# Changes to a minibinder against a plant cupin domain

The target was the (S)-ureidoglycine aminohydrolase cupin domain-containing protein from Petrosaviidae.

Target sequence: MASPMVATPVQLRTSTGRLSFSSSSPPSAAPRRRFAAVRASAEAMATEKLGIRVERNPPESRLSELGVRQWPKWGCEKSKFPWTYSAKETCYLLQGKVKVYPEGHGEEFVEIAAGDLVVFPKGMSCTWDVAEAVDKHYNFE

Starting binder sequence: QLEQKLKEAQQKVKEAEASGKFSKFFLKMVKKMERLMQQALENGNDLYFEIIYSNFETFVAYYERQQ

Co-folded model of the target and the binder:
Amino acid sequence: MASPMVATPVQLRTSTGRLSFSSSSPPSAAPRRRFAAVRASAEAMATEKLGIRVERNPPESRLSELGVRQWPKWGCEKSKFPWTYSAKETCYLLQGKVKVYPEGHGEEFVEIAAGDLVVFPKGMSCTWDVAEAVDKHYNFE
Amino acid sequence: QLEQKLKEAQQKVKEAEASGKFSKFFLKMVKKMERLMQQALENGNDLYFEIIYSNFETFVAYYERQQ
């Protein structure tokens, strides 16, 4: 893992520069693909873990394209409950913070929060552990 | 038939509320699921109805075990 260079003393720069001679100020190295690739597409910014796709803070144009704000709404208070996705669900959280524990993966989880556009796969069973009350738009396919 | 499933769900909600054994959160959730099933039936959206009904059954069973 490359060293964080934020704390690099200006003076150090010198001789060995970055020490590899370059990291005087640049952003992190190779993972900059995150900067370039993600700017190209909102879908390229999405991650997938345990079968759950999460696109954090998509732009409004992305939401409008999908029609998200016209989908029905759902919400619940801080709670813990099981859920099964007998159909694929796409949802967008307006409020909330939830750990989703898919069945069959022990204590592994995906955390979703306000501003996330999330896709749950058909056939998944899970437990929702709601740490902050949820308000979301949702659509089944 | 979906109408019969809705009637069964409505009866379970009524019994749960009358029992006094379930939390306010549980009652709000099952009443919401009942309303969504009713709307799905009225709109002819059988897929949505079945999604909600199956989760209603799972949800009720989960909370009954915690009683």

Every structure and every shift in binding described here was predicted, not measured.

1. The first variant combined K28→R in the binder's second helix with L47→I and Y62→L in its third. The starting design served as the reference, meaning the best design so far, but it could not be placed reliably on the target, so the old residues had no assignable contacts. Our model estimated that the three changes diminished binding. The variant also lacked a dependable placement, and the loss could not be traced to any one change.

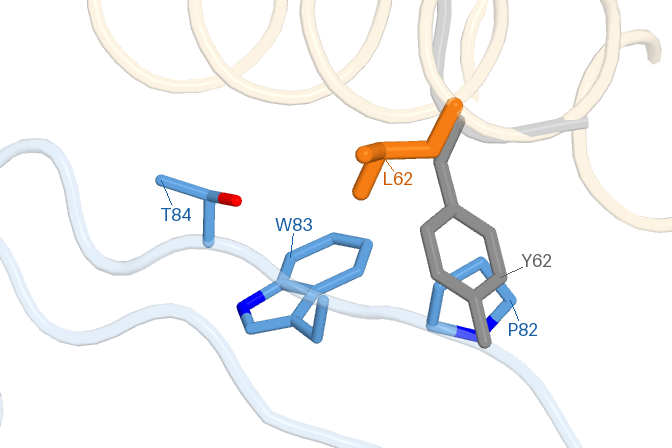
The binder's Y62→L change near target P82, W83 and T84, with the old side chain gray, the new one orange and target residues blue. Throughout, dashed lines are the polar contacts of just the one model drawn; some don't hold up in repeat predictions, and the text doesn't count them.

2. N55→W replaced a small amide in the third helix, whose partners were unknown, with a large aromatic side chain. The variant's predicted affinity for the target decreased. No clear binding arrangement emerged, so there were no contacts to explain the result.

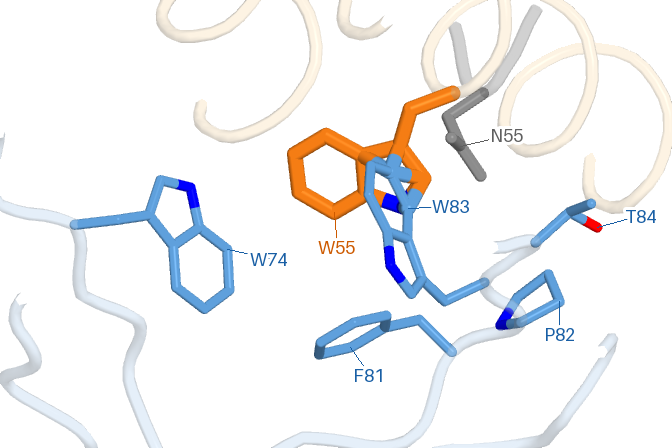
N55→W beside target W74, F81, P82, W83 and T84.

3. N55→G removed the same side chain altogether. The variant's modelled grip on the target loosened. Its placement remained uncertain, although glycine tends to destabilize helices and may have done so here.

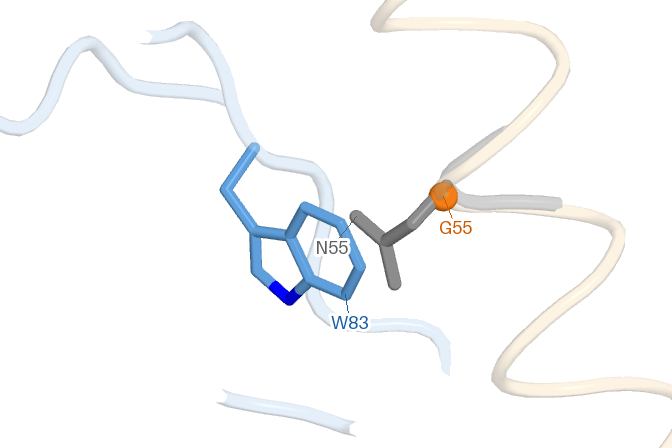
N55→G near target W83.

4. Y63→R exchanged a tyrosine late in the third helix, again without known partners, for a positively charged residue. The change weakened predicted binding. With neither design convincingly docked, the cause stayed unclear.

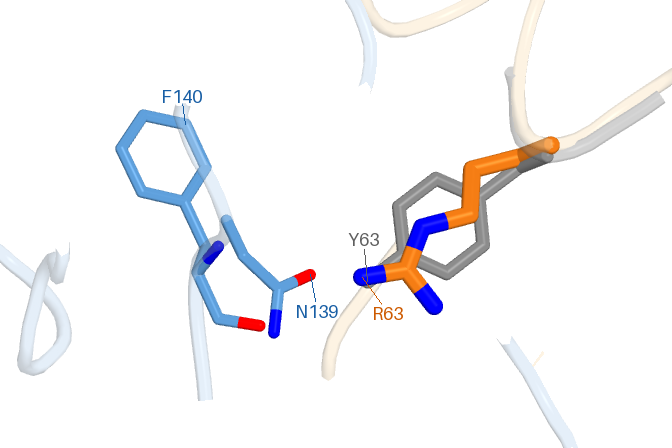
Y63→R with target N139 and F140.

5. L47→Y, Y48→V and I51→Y redistributed the aromatic rings near the start of the third helix, where no contacts had been established. When binding was computed, the variant bound more strongly than the reference and took its place. The binder now had a defined position. Its Y47 hydrogen-bonded to the backbone of target S86, and its V48 rested against target V6. Binder Y51 hydrogen-bonded to target W83 and lay against W83, S86 and F140. This mixture of packing and polar contacts probably helped seat the helix, though no single change could be credited.

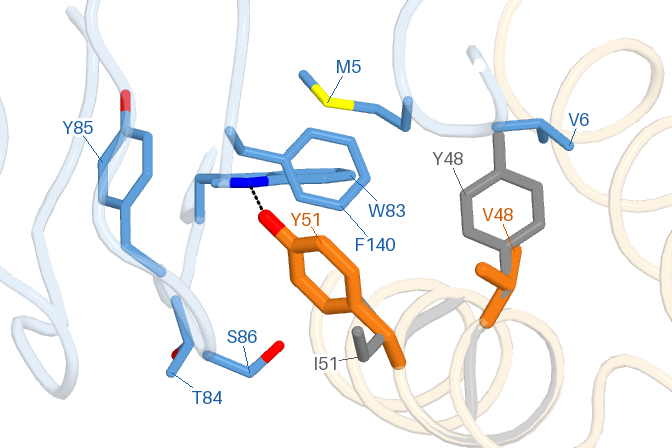
I51→Y and Y48→V among target M5, V6, W83, S86 and F140.

6. L36→Q in the second helix was paired with V48→Y, which restored the original tyrosine. Binder L36 had touched S3 and V6 near the target's amino terminus, and binder V48 had also touched V6. Introduced into the reference, the pair produced a gain in predicted binding, and both changes were carried forward. The binder shifted, so that its Q36 just grazed target Y138 and its Y48 met target F140. The aromatic residues of this strand may have offered a better seat than the amino-terminal segment.

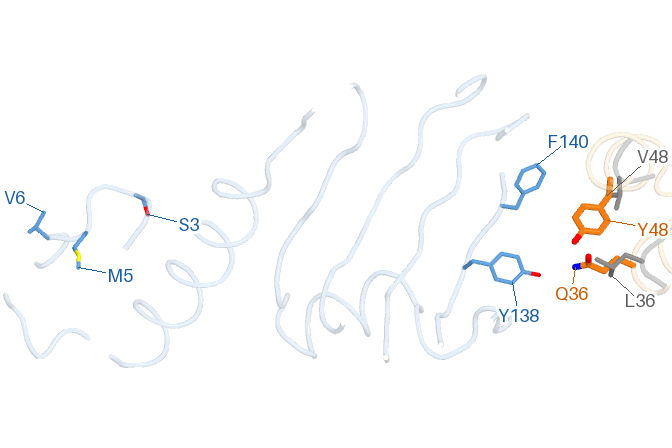
V48→Y and L36→Q with target S3, V6, Y138 and F140.

7. N55→Q lengthened by one methylene a side chain that lay against target W83 and hydrogen-bonded to the backbone of target T84. Our model estimated that the change greatly diminished binding. The binder no longer had a reliable position. In this arrangement, the longer amide may have been unable to keep the backbone bond.

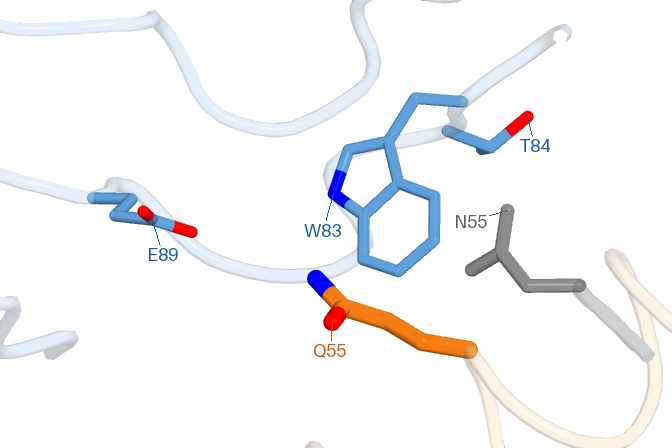
N55→Q beside target W83, T84 and E89.

8. M29→I in the second helix was combined with Y51→E. Binder M29 had rested on target W74, while binder Y51 had hydrogen-bonded to target W83 and contacted W83, Y85, S86 and F140. The variant's predicted affinity decreased sharply, and its contacts could not be resolved. A carboxylate would plausibly be costly to bury among aromatic rings, but losing the methionine could also have contributed.

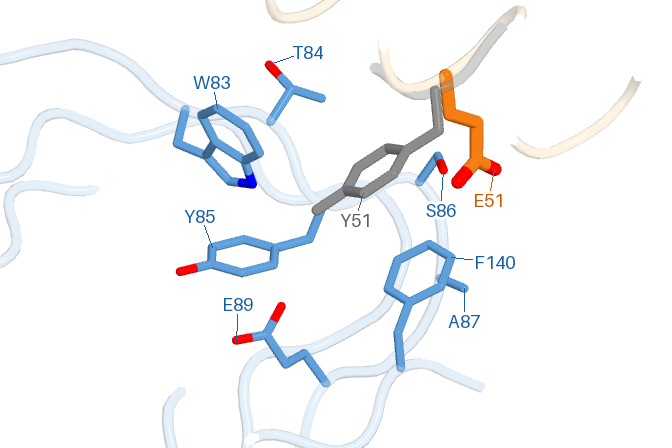
Y51→E, overlaid on the earlier complex, among target W83, Y85, S86 and F140.

9. Y51→F kept the ring that touched those same target residues and removed the hydroxyl available for bonding to target W83. The variant's modelled grip loosened greatly, and the binder found no settled position. This suggested that a bulky ring at this site depended on its hydrogen bond to fit.

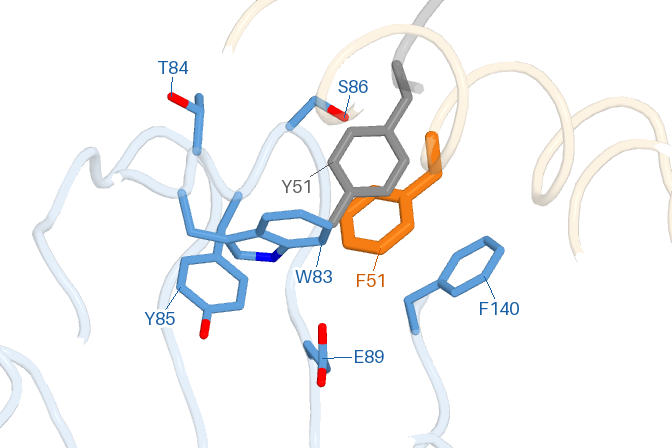
Y51→F with target W83, Y85, S86 and F140.

10. Y51→I gave up both the ring and its hydrogen bond to target W83, returning to the starting residue. The change greatly improved predicted binding, and the variant became the reference. The binder shifted again, with its I51 fitting against target A87 and F140. Binder Q36 gained a hydrogen bond to target Y138, and binder Y47 traded its bond to the backbone of target S86 for packing and a backbone bond at target E141. Binder N55 lost its bond to the backbone of target T84, and binder T58 left target P82. The compact, branched side chain apparently permitted a better fit across the interface, now that the binder carried Q36 and Y47.

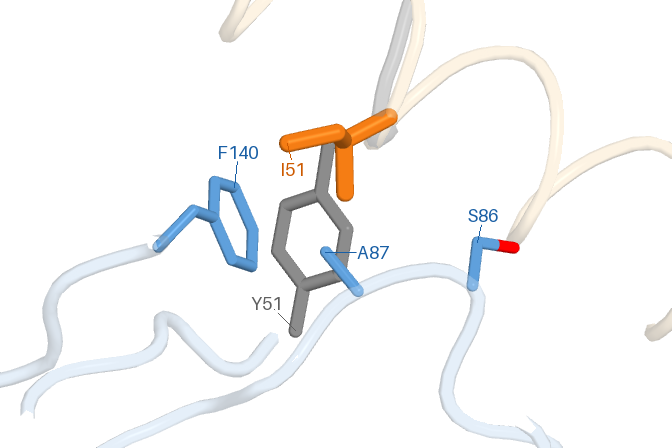
Y51→I beside target S86, A87 and F140, with the earlier binder overlaid on the new complex.

11. Y47→F, Y48→K and I52→T altered three binder residues that all touched target F140. Y47 had also bonded to the backbone of target E141, while Y48 had contacted target P72 and hydrogen-bonded to target N139 and the F140 backbone. Assessed against the reference, the variant was predicted to bind far less strongly. It had no trustworthy placement. Together, the changes probably stripped away both hydrogen bonds and much of the nonpolar cover around target F140.

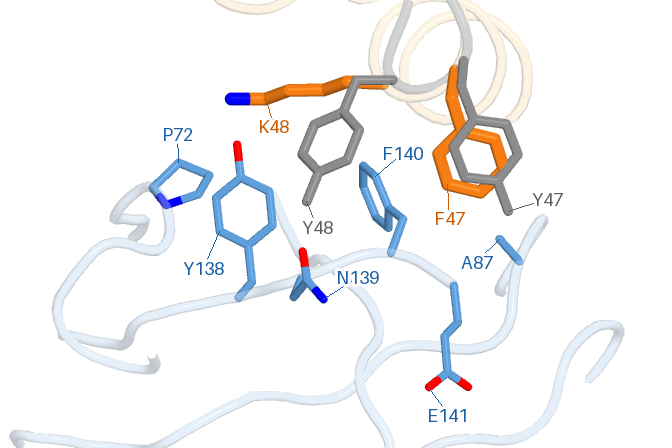
Y48→K and Y47→F, overlaid on the earlier complex, with target P72, N139, F140 and E141.

12. T58→K put a long, charged side chain in the third helix, where threonine had only brushed target T84. Introduced into the reference, it produced a large loss in computed binding. The binder could no longer be positioned with confidence, and the faint original contact did not explain so large an effect.

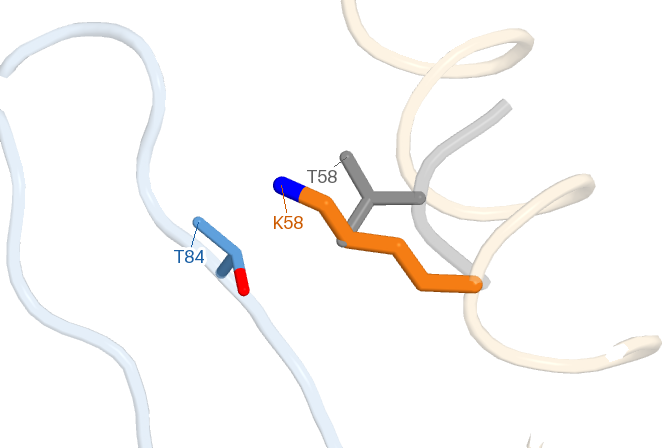
T58→K near target T84.

13. M29→Q, N45→D and Y48→L were made together. Binder M29 had lain against target W74 and F81, the binder's loop residue N45 had no consistent partner, and binder Y48 had engaged target P72, N139 and F140. Our model estimated that the combination diminished binding severely. No dependable complex remained. Leucine could not reproduce the hydrogen bonds of a tyrosine side chain, and glutamine probably suited the aromatic patch less well than methionine, but their effects were not separated.

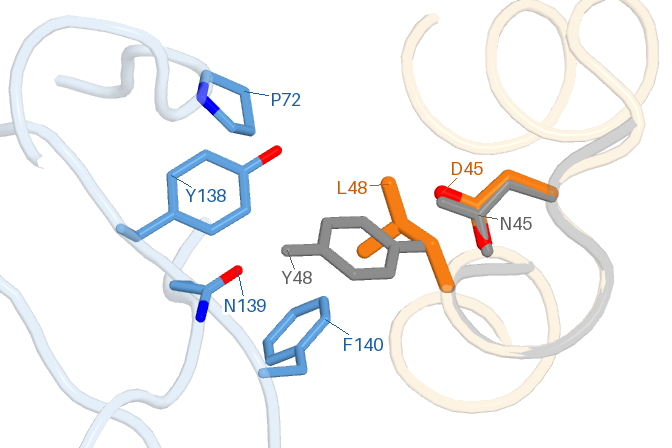
Y48→L and N45→D, overlaid on the earlier complex, with target P72, Y138, N139 and F140.

14. F25→H placed a smaller, more polar ring in the second helix, where phenylalanine had covered target E77, S79 and F81. The variant's predicted affinity decreased steeply, and its placement became uncertain. The site appeared to need a nonpolar surface against target F81, which histidine would supply poorly.

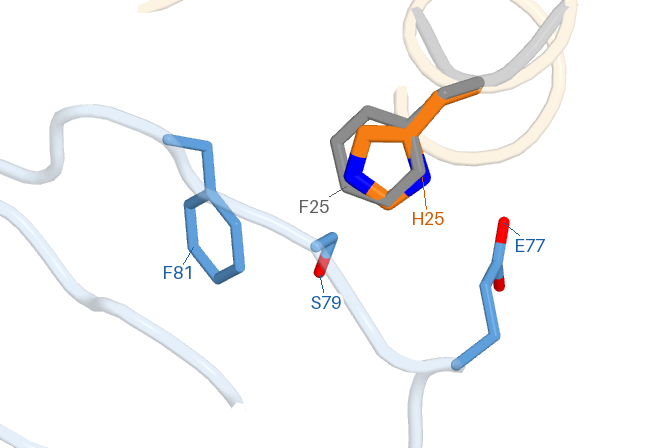
F25→H, overlaid on the earlier complex, beside target E77, S79 and F81.

15. I51→N substituted an amide for the hydrocarbon that lay against target A87 and F140. The variant's modelled grip loosened drastically, leaving no clear binding arrangement. Asparagine would probably have had to shed water beside two side chains that offered no hydrogen bonds in return.

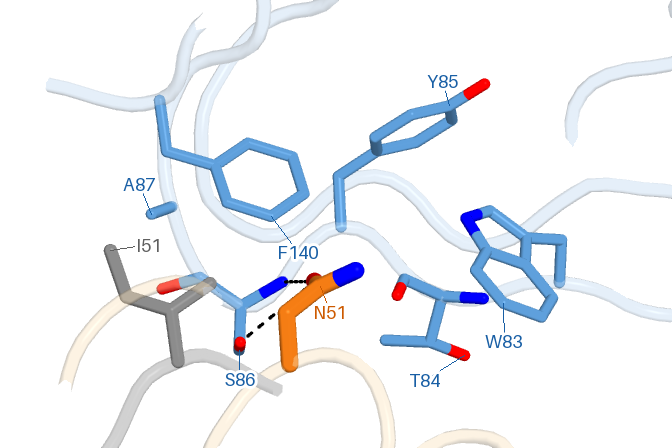
I51→N among target W83, S86, A87 and F140.

16. K28→Y, I51→M and S54→V came next. Binder K28 and S54 had made only glancing contact with target E77 and S86, respectively, while binder I51 had sat against target A87 and F140. The set greatly weakened predicted binding, and the new contacts could not be assigned. Flexible methionine may have fitted less well than branched isoleucine, although either accompanying change could have been responsible.

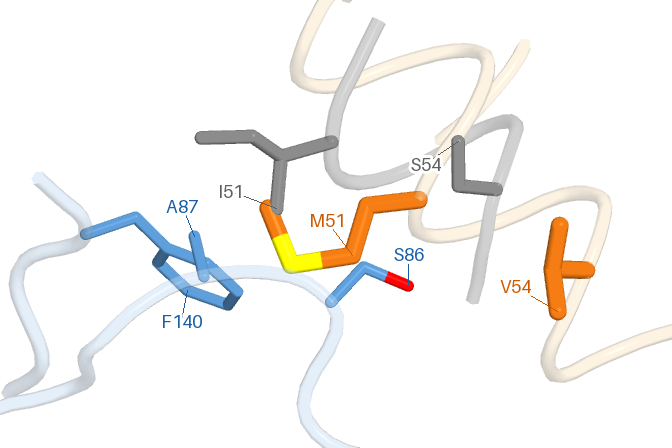
I51→M and S54→V with target S86, A87 and F140.

17. N55→Q was tried again, this time with isoleucine at binder position 51. Here N55 lay against target W83 and hydrogen-bonded to both the side chain and the backbone of target S86. When binding was computed, the variant bound more strongly than the reference, and the change was kept. Binder Q55 retained the W83 contact and the backbone bond, and it packed against S86 in place of bonding to its side chain. The contrast with variant 7 suggested that the binder's shift in variant 10 had made room for the longer amide.

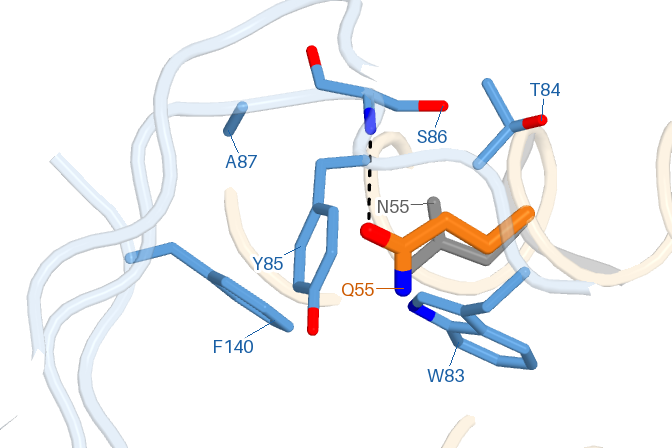
N55→Q among target W83, T84, Y85 and S86.

18. K28→M was paired with Y63→R. In the reference, binder K28 now formed a salt bridge with target E77, and binder Y63 rested on target P82. Introduced together, the changes produced a large loss in predicted binding. Neither new residue kept a lasting contact with the target. The cost probably came from losing the charge pair, the packing of a ring against proline, or both.

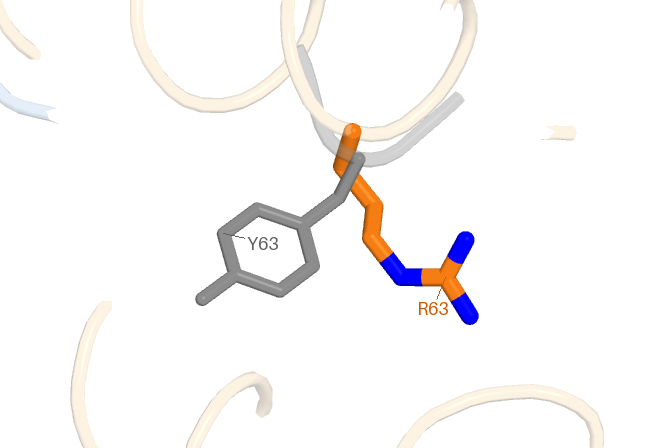
Y63→R, with no target residue near enough to be shown.

19. I52→L moved the branch point of a third-helix side chain that touched target F140. Our model estimated that the change left binding about the same, and the reference kept its isoleucine. Binder L52 also lay against F140, suggesting that either aliphatic shape could supply this contact.

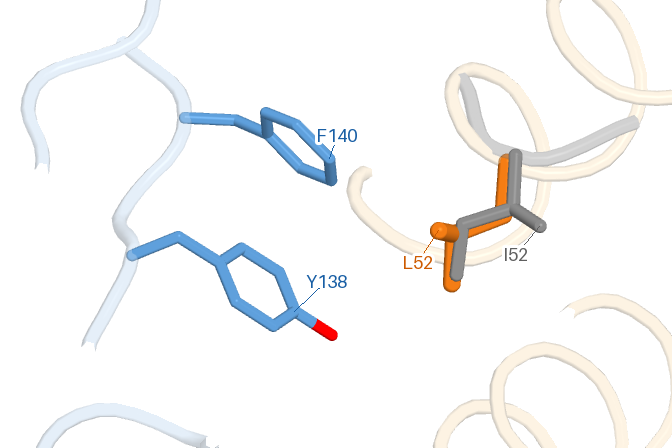
I52→L beside target Y138 and F140.

The best design overall was variant 17, which was predicted to bind far more strongly than the starting design, through a confidently modelled interface. It differed from the start only by L36→Q, L47→Y and N55→Q, since binder positions 48 and 51 had returned to their original residues.

Final binder sequence: QLEQKLKEAQQKVKEAEASGKFSKFFLKMVKKMERQMQQALENGNDYYFEIIYSQFETFVAYYERQQ

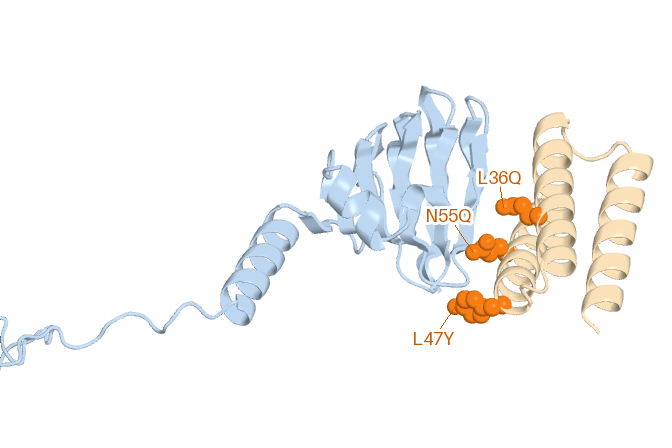
The final complex, with the target pale blue, the binder pale orange and the side chains that differ from the start shown as orange spheres.

The predictions favored a binder that covered the target's aromatic strand residues with nonpolar side chains and added hydrogen bonds nearby. Binder positions 47, 48, 51 and 52 surrounded target F140. Tyrosines at 47 and 48 combined packing with bonds to the target's backbone, isoleucine was the best residue tried at 51, and position 52 accepted isoleucine or leucine. Binder Q36 bonded to target Y138, while binder S54 and Q55 bonded to target S86, with glutamine favored at 55 only once isoleucine was back at 51.

Elsewhere, the binder's hydrophobic F25, M29, M33 and F59 covered target W74, F81 and W83, and its Y62 and Y63 rings met target P82. Binder K28 paired with target E77, and binder K32 reached target W74 and the G75 backbone. Of these binder residues only F25 was changed alone in a well-placed design, so the case for the others was less direct.

The predictions argued against histidine at binder position 25, lysine at 58, and polar or aromatic residues at 51. They also disfavored the combined changes that removed the tyrosines, M29 or the K28 salt bridge from the established interface.